Fitting a nanobody to a helical face of a DUF6794 protein

The site on this DUF6794 domain-containing protein mixes greasy and charged chemistry at close quarters. Valine, methionine, isoleucine and tyrosine share a mostly helical surface with arginines, acidic residues and serines. A binder has to cover the nonpolar part without stripping water from polar groups and leaving them unpaired.

The target sequence was: MNKFLTPDEIAAVVFSRMNESDLNAVRTDAPTAEDMIRYHHGIGTSIRNEFGLWDAGNPHVKVDAAPNAQGVIDDPMFPDQVSHEILKKVWALVQTKTAA

The starting nanobody was: DVQLVESGGGLVQAGGSLGLSCAASGTISYYGIMGWYRQAPGKQREMVATSTRVGTTNYADSAKGRFTISRDNAKNTVYLQMNSLKPEDTAVYYCNYRPLFYPGDEGNYWGQGTQVTVSS

Modelled complex:
């Protein structure tokens, strides 16, 4: 079994665990994929912790990404950004629930 | 919908132990956090302990080393074992369930509360 899942694989796992109440919450409160930021400190934290996004050995993240000129870490592979992309993938799966 | 039923509260002498139980009815979210909060008279409600489905726990400083949260996922039940109880632990203890995907500004489910009274 692969120690570190890809972002697509993680999104699929998260989606598979969502019940009807979870799906309806996303449909109600996140009209766009970017609105999934509302879950950054809730489910986003669970994703970062469960799937090893703070592990320096994880090839899908850069835990030591450098800040930009404004002092902000905006590298798309930094754990916060990776988990946000995963949440947006979950959002997309919610929109296509009947496709499976 | 989810309903929470607490049991196990009561009167206990200082230094004693008490176990609380909370069963959730209905289907809870895989990512839902269950836990215990308490509210003493004249104080704000405060977290005591929380647990994720996989057993990651968080404790208030006042509970560390004395209280243990555990969770039986098959029964949707969370437990709080309280040891070395002190009079300042006297409070109404509330079971809490927080789905991490929830609509609006408030997504918490609360039990009715169970009184714990620790006599000196």
């Amino acid at each position: 079994m692969n120690k570190f899942l890809t972002p697509d694989e993680i999104a699929a796992v998260v989606f598979s665990r969502m019940n009807e109440s979870d799906l309806n919450a996303v449909r109600t409160d996140a009209p766009t994929a970017e609105d999934m930021i509302r879950y950054h400190h809730g489910i986003g934290t669970s994703i970062r912790n469960e799937f090893g996004l703070w592990d320096a050995g994880n090839p899908h993240v850069k835990v030591d990404a450098a800040p930009n000129a404004q002092g902000v870490i905006d590298d798309p592979m930094f754990p916060d950004q990776v988990s946000h992309e995963i949440l947006k993938k979950v959002w997309a799966l919610v929109q296509t629930k009947t496709a499976a | 919908d989810v309903q929470l039923v607490e049991s196990g509260g009561g009167l206990v002498q200082a230094g004693g132990s008490l176990g609380l139980s909370c069963a959730a009815s209905g289907t809870i979210s895989y990512y839902g956090i269950m836990g215990w909060y308490r509210q003493a008279p004249g104080k704000q409600r405060e977290m005591v302990a929380t647990s994720t489905r996989v057993g990651t726990t968080n404790y208030a400083d006042s509970a560390k080393g004395r209280f243990t949260i555990s969770r039986d996922n098959a029964k949707n039940t969370v437990y709080l074992q309280m040891n070395s109880l002190k009079p300042e632990d006297t409070a109404v203890y509330y079971c809490n369930y927080r789905p991490l995907f929830y609509p609006g500004d408030e997504g918490n489910y609360w039990g009715q509360g169970t009184q714990v009274t620790v006599s000196s």

Numbering runs sequentially along each chain and follows no antibody scheme. All structures and changes in binding described here are a model's predictions, and none was seen in an experiment.

At the start, the binder's CDR1 placed T27 against target N19, S29 at D22, and Y30 and Y31 at R17. In CDR3, L100 lay on target G42 and I43, F101 sat among M18, D22, V26, Y39 and I43, and the backbone of G104 hydrogen-bonded to D29. Every replacement below was made in the binder.

The first trial combined Y31->D, Y102->K and P103->R. Y31 had rested on target V14, R17 and I43 and hydrogen-bonded to R17, while Y102 and P103 only grazed the region of A25 and D29. The variant was far inferior by the score and could not be placed reliably on the target. Trading a ring for a carboxylate beside nonpolar residues was a plausible cause, though the new CDR3 charges may have contributed.

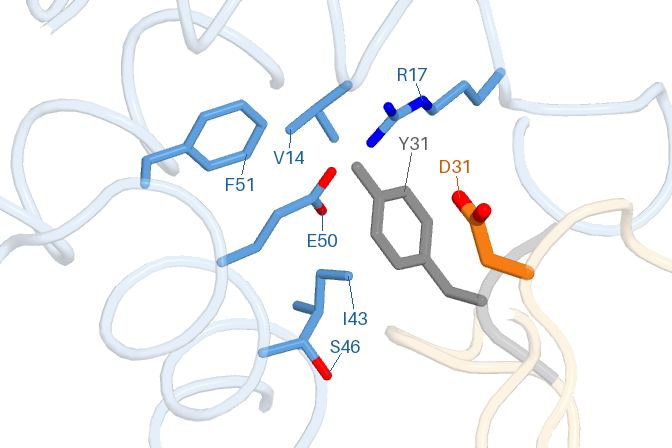
Y31->D laid onto the earlier pose, with the old side chain gray, the new one orange, and target residues including V14, R17 and I43 blue. These views use one predicted model apiece and draw its polar contacts as dashes; the discussion ignores those that don't recur across predictions.

Next came Y31->F, L100->W and G104->M, altering the residues that met target R17, the G42 and I43 patch, and D29, respectively. Together they were predicted to be severely damaging. No dependable complex emerged, so the missing hydroxyl could not be separated from the added bulk in CDR3.

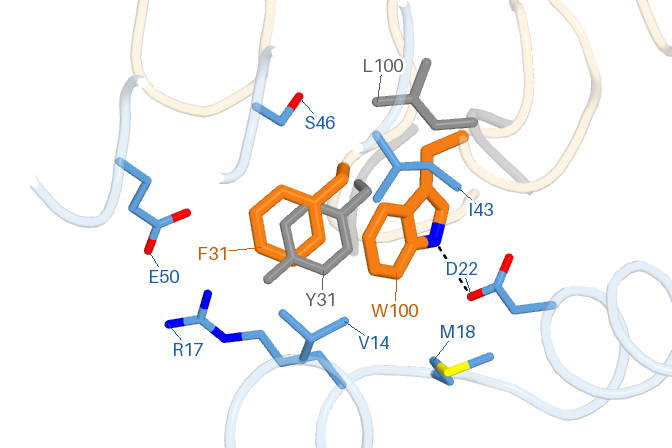
L100->W and Y31->F with target V14, R17, M18 and I43.

The third trial made Y30->N alone, replacing a tyrosine that lay against target R17 and hydrogen-bonded to it. By the model, this design was much less likely to bind, and its position became uncertain. Asparagine can form hydrogen bonds, but it probably lacked the reach and surface to cover the long arginine side chain.

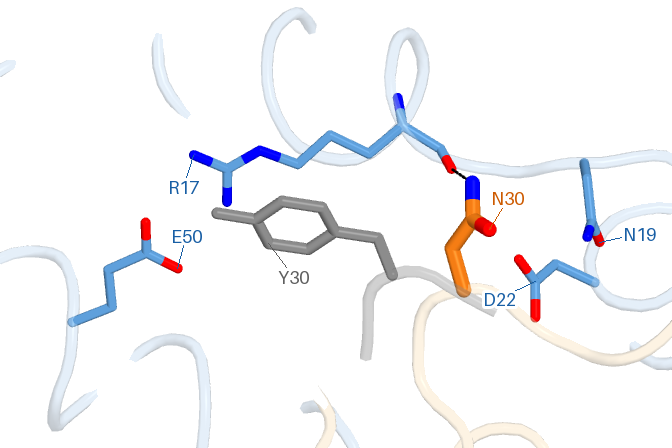
Y30->N with target R17, N19, D22 and E50.

Y31->S and Y102->M then replaced the ring on target V14, R17 and I43 and another that brushed A25, D29 and Y39. The pair was far inferior by the score, with no well-defined binding mode. Since Y102 had contributed little contact, shrinking residue 31 seemed the likelier culprit.

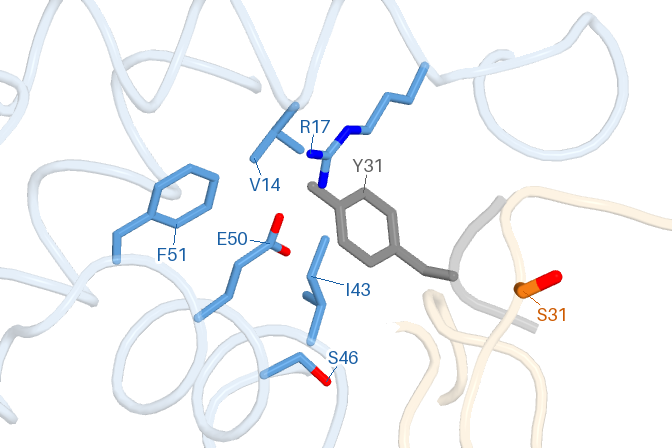
Y31->S with target V14, R17, I43 and S46.

The fifth trial exchanged the CDR3 prolines through P99->A and P103->M. P99 had no consistent contact, and P103 skimmed target A25, T28 and D29. The change was predicted to be advantageous and became the running best. A99 still made no lasting contact and M103 only just reached target R38, but their neighbors changed partners. The F101 backbone now hydrogen-bonded to target Y39, and Y102 to the side chain and backbone of S21, while G104 lost its bond to D29. Proline restricts the backbone and lacks an amide hydrogen, so removing one or both may have let the loop settle differently.

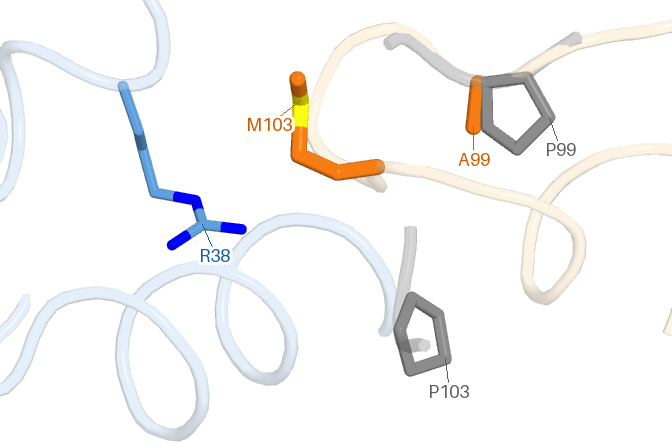
P103->M and P99->A with target R38, the old binder laid onto the new pose.

On that background came Y30->F, L100->K and Y102->F. The tyrosines had hydrogen-bonded to target R17 and S21, respectively, and L100 had touched I43. The result was inferior by the score. K100 lay on target G42 and I43 and bonded to S46, but the phenylalanines offered only packing, and binder Y31 also lost its bond to R17. The polar losses apparently outweighed the gain.

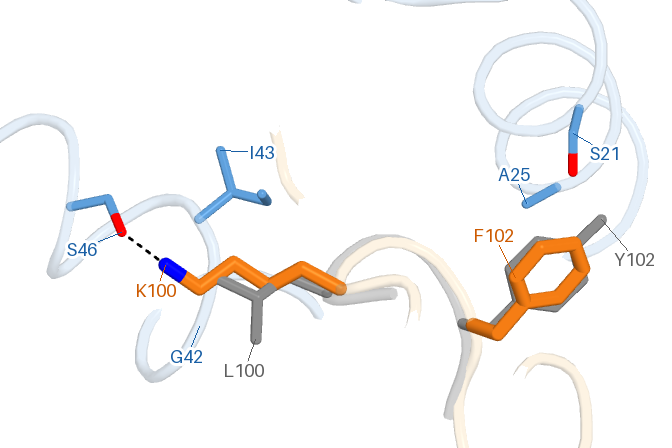
L100->K and Y102->F with target S21, A25, G42, I43 and S46.

The seventh trial paired T27->Q with S29->H. T27 had lightly touched target N19 and S21, and S29 had hydrogen-bonded to D22. The model made this variant much less likely to bind. Yet Q27 rested on target S21, and H29 kept the bond to D22 while pressing against it, so the contacts did not explain the drop.

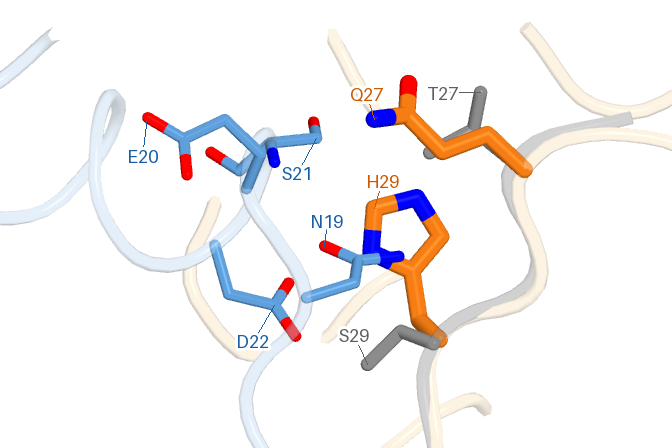
S29->H and T27->Q with target N19, E20, S21 and D22.

I28->Y, L100->F and Y102->D followed. The I28 backbone had bonded to target N19, L100 had met I43, and Y102 had bonded to S21 while lying on S21 and A25. This set was predicted to be highly damaging and gave no trustworthy placement. The new rings may have crowded the interface, or the aspartate may have been repelled by nearby target D22 and D29.

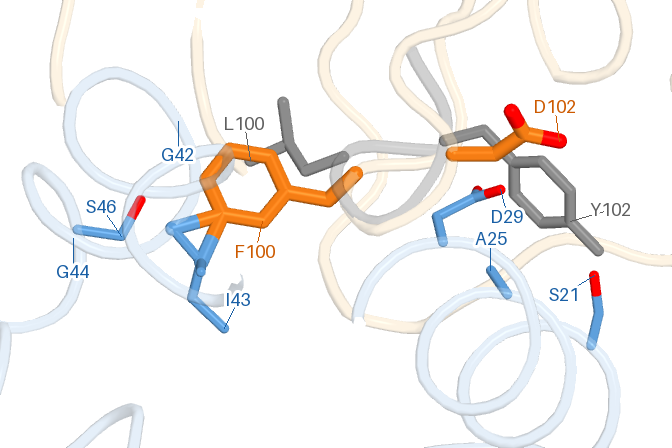
L100->F and Y102->D with target S21, A25, D29, G42 and I43.

The ninth trial changed only that tyrosine on target S21 and A25, through Y102->H. It was superior by the score and was carried forward. H102 kept the hydrogen bonds to the side chain and backbone of target S21 and still lay on A25. With the contacts so similar the reason was unclear, though a smaller polar ring might make the same bonds with less strain.

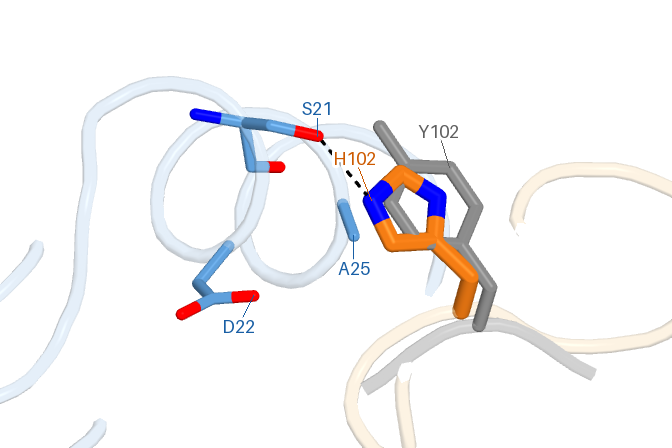
Y102->H with target S21, D22 and A25.

The tenth trial introduced S29->N, I33->V and V54->G. S29 had bonded to target D22, whereas I33 in CDR1 and V54 in CDR2 had no persistent contact. By the model, the variant was less likely to bind than the running best. N29 hydrogen-bonded to target N19 and D22, but binder L100 lost its contact with G42. A larger residue at 29 may have nudged the binder out of position, although the other replacements could also have done so.

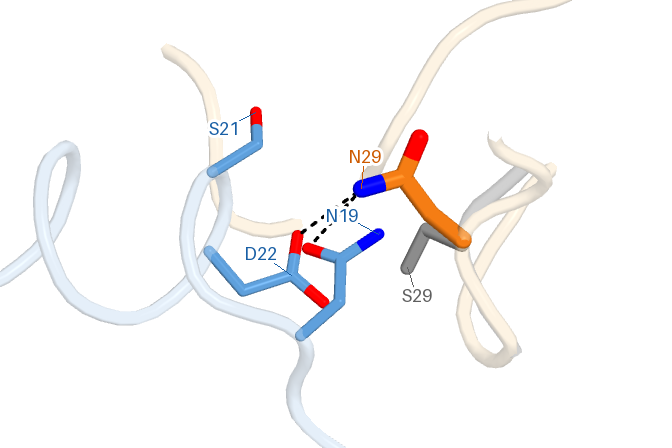
S29->N with target N19, S21 and D22.

Then came I28->R, S29->G and F101->Y. I28 had grazed target N19, S29 had bonded to D22, and F101 had nestled among M18, D22, V26, Y39 and I43. The predicted damage was large, and the model found no convincing arrangement. Glycine removed a hydroxyl suited to the aspartate, and tyrosine added one in mostly nonpolar surroundings. Either could have been costly, as could the new charge.

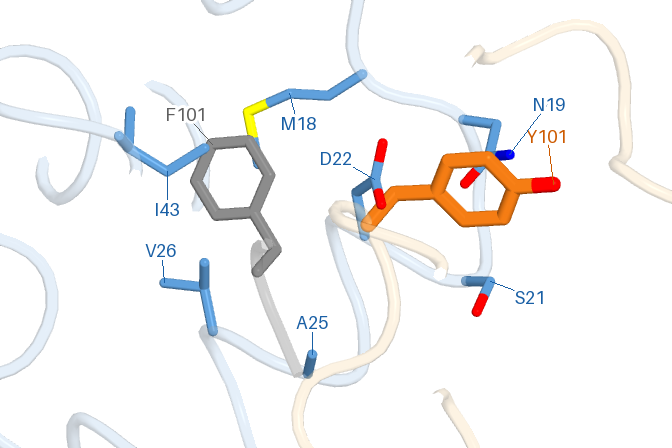
F101->Y laid onto the earlier pose, with target M18, D22, V26 and I43.

The twelfth trial made T27->S, Y30->F and Y31->W. T27 had brushed target N19 and S21, both tyrosines had bonded to R17, and Y31 had also covered V14, I43 and S46. The set was predicted to be tolerated, with no clear gain, and the running best stayed. F30 and W31 lay against target R17 without hydrogen-bonding to it. W31 instead bonded to the backbone of V14 and reached M18, while binder V54 met target E50. These additions may have offset the losses.

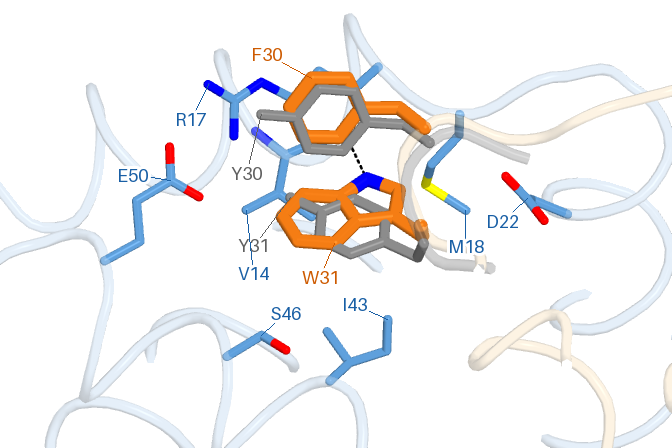
Y31->W and Y30->F with target V14, R17, M18, I43 and E50.

L100->F and H102->L next altered the leucine on target G42 and I43 and the histidine bonded to S21. The design was far inferior by the score and had no reliable orientation. A leucine side chain cannot hydrogen-bond to serine, and phenylalanine may have been too bulky for the close approach to the helix that a glycine allows.

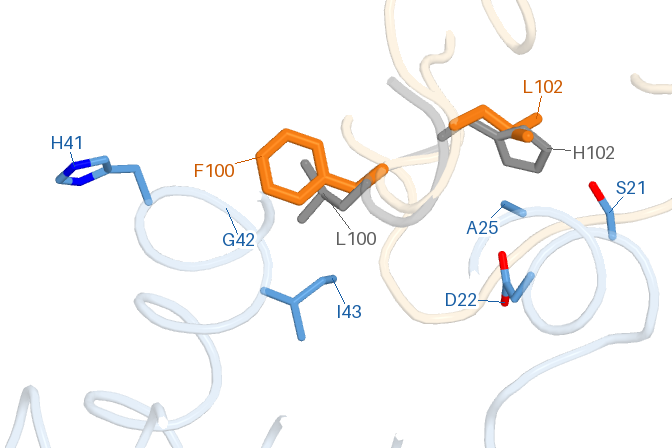
H102->L and L100->F with target S21, A25, G42 and I43.

The fourteenth trial combined L100->A, F101->L and M103->I. L100 had covered target G42 and I43, F101 the patch around M18 and V26, and M103 by now lay against D29, R38 and Y39. Binding became much less likely, by the model. A100 merely brushed target Y39 and L101 no longer reached V26, although I103 kept its neighbors and added a backbone bond to D29. The smaller side chains at 100 and 101 probably left the nonpolar center underfilled.

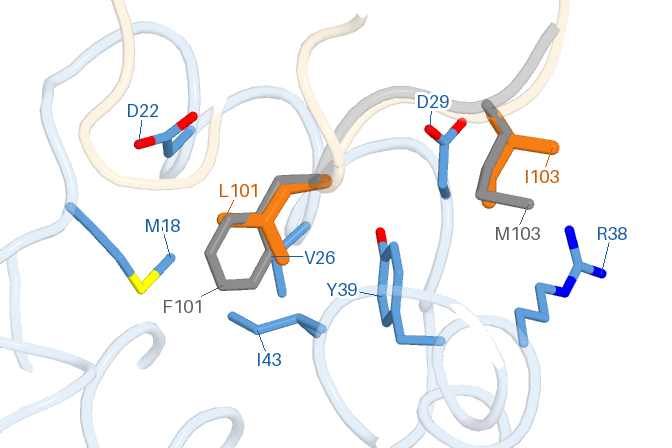
F101->L and M103->I with target M18, V26, D29, R38 and Y39.

The fifteenth trial made G32->N, I33->V and V54->G, all at positions without sustained target contact. It was superior by the score and became the running best. The new residues did not engage the target either, so any effect was presumably indirect, perhaps through loop shape. I33->V and V54->G had also appeared in the tenth trial, which suggested that S29->N had hurt there, that G32->N helped here, or both.

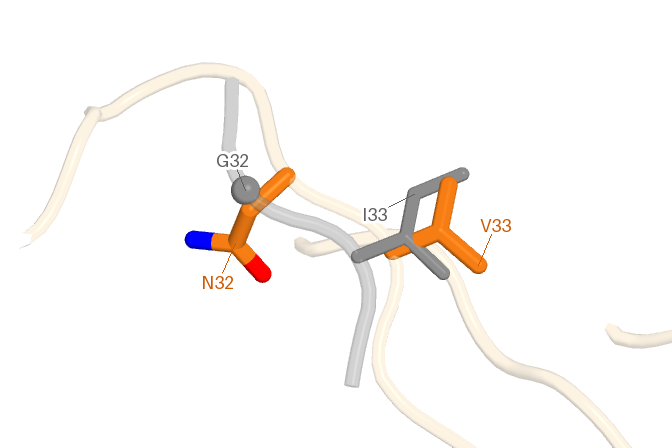
G32->N and I33->V, with no target residue near enough to draw.

Y30->L was then tried alone, removing the ring that lay on target R17 and hydrogen-bonded to it. It was predicted to be damaging. L30 still touched R17 but could not bond to it, and binder Y31 lost contact with target S46, though the I28 backbone gained a bond to N19. The setback was milder than with asparagine on the earlier background, consistent with nonpolar bulk doing part of the tyrosine's job.

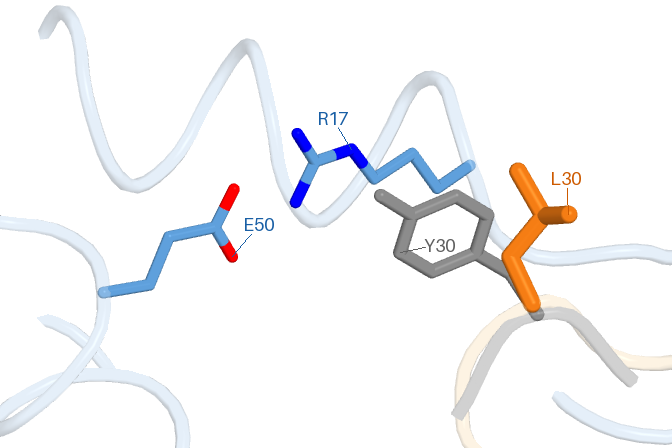
Y30->L with target R17 and E50.

The seventeenth trial brought I28->F, Y31->P and L100->F. I28 had skimmed target N19, Y31 had spanned V14, R17, I43 and S46, and L100 had sat on G42 and I43. By the score the variant was far inferior, and it could not be positioned with confidence. Proline removed a broad aromatic contact and may have distorted CDR1, but the phenylalanines could have shared the blame.

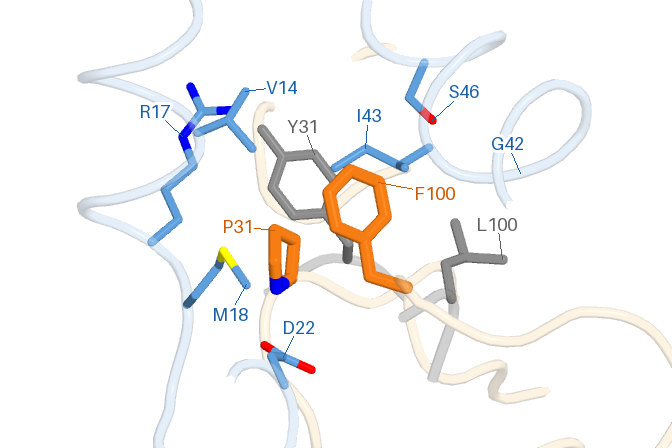
Y31->P and L100->F with target V14, R17, G42, I43 and S46.

The best design overall came from the fifteenth trial and carried G32->N, I33->V, V54->G, P99->A, Y102->H and P103->M. It was far superior to the start by the score, and its interface was predicted with confidence.

Its sequence was: DVQLVESGGGLVQAGGSLGLSCAASGTISYYNVMGWYRQAPGKQREMVATSTRGGTTNYADSAKGRFTISRDNAKNTVYLQMNSLKPEDTAVYYCNYRALFHMGDEGNYWGQGTQVTVSS

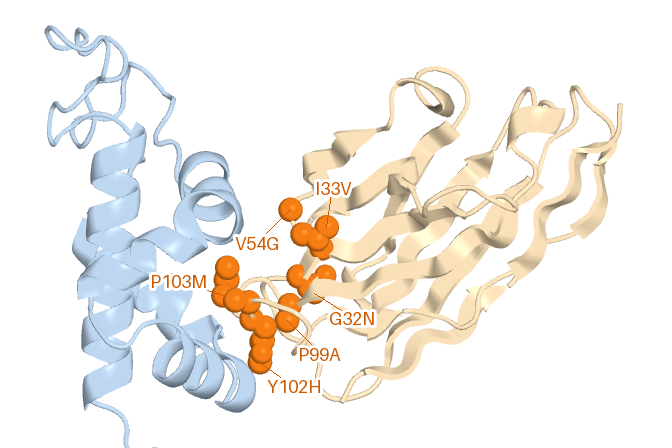
The final complex, with the target pale blue, the binder pale orange, and side chains that differ from the start as orange spheres.

The predictions favored a binder that filled the target's nonpolar center and paired the polar groups around it. In CDR3, that meant leucine at 100 over target G42 and I43, phenylalanine at 101 among M18, V26, Y39 and I43, and a hydrogen-bonding ring at 102 for S21, preferably histidine. Methionine at 103 lay along target D29, R38 and Y39, in a loop relieved of its prolines. In CDR1, they favored a small serine at 29 for target D22, tyrosine at 30 for R17, and a large aromatic at 31 over V14, R17 and I43. Phenylalanine at 30 with tryptophan at 31 was tolerated in one combination.

They disfavored small or nonaromatic residues at 30 and 31, larger ones at 29, aromatic bulk at 100, a trimmed nonpolar center, and loss of the bonds to target S21, although most of these lessons came from combined replacements. Additional hydrogen bonds did not guarantee a better prediction, and some of the gains came from residues that made little or no contact with the target.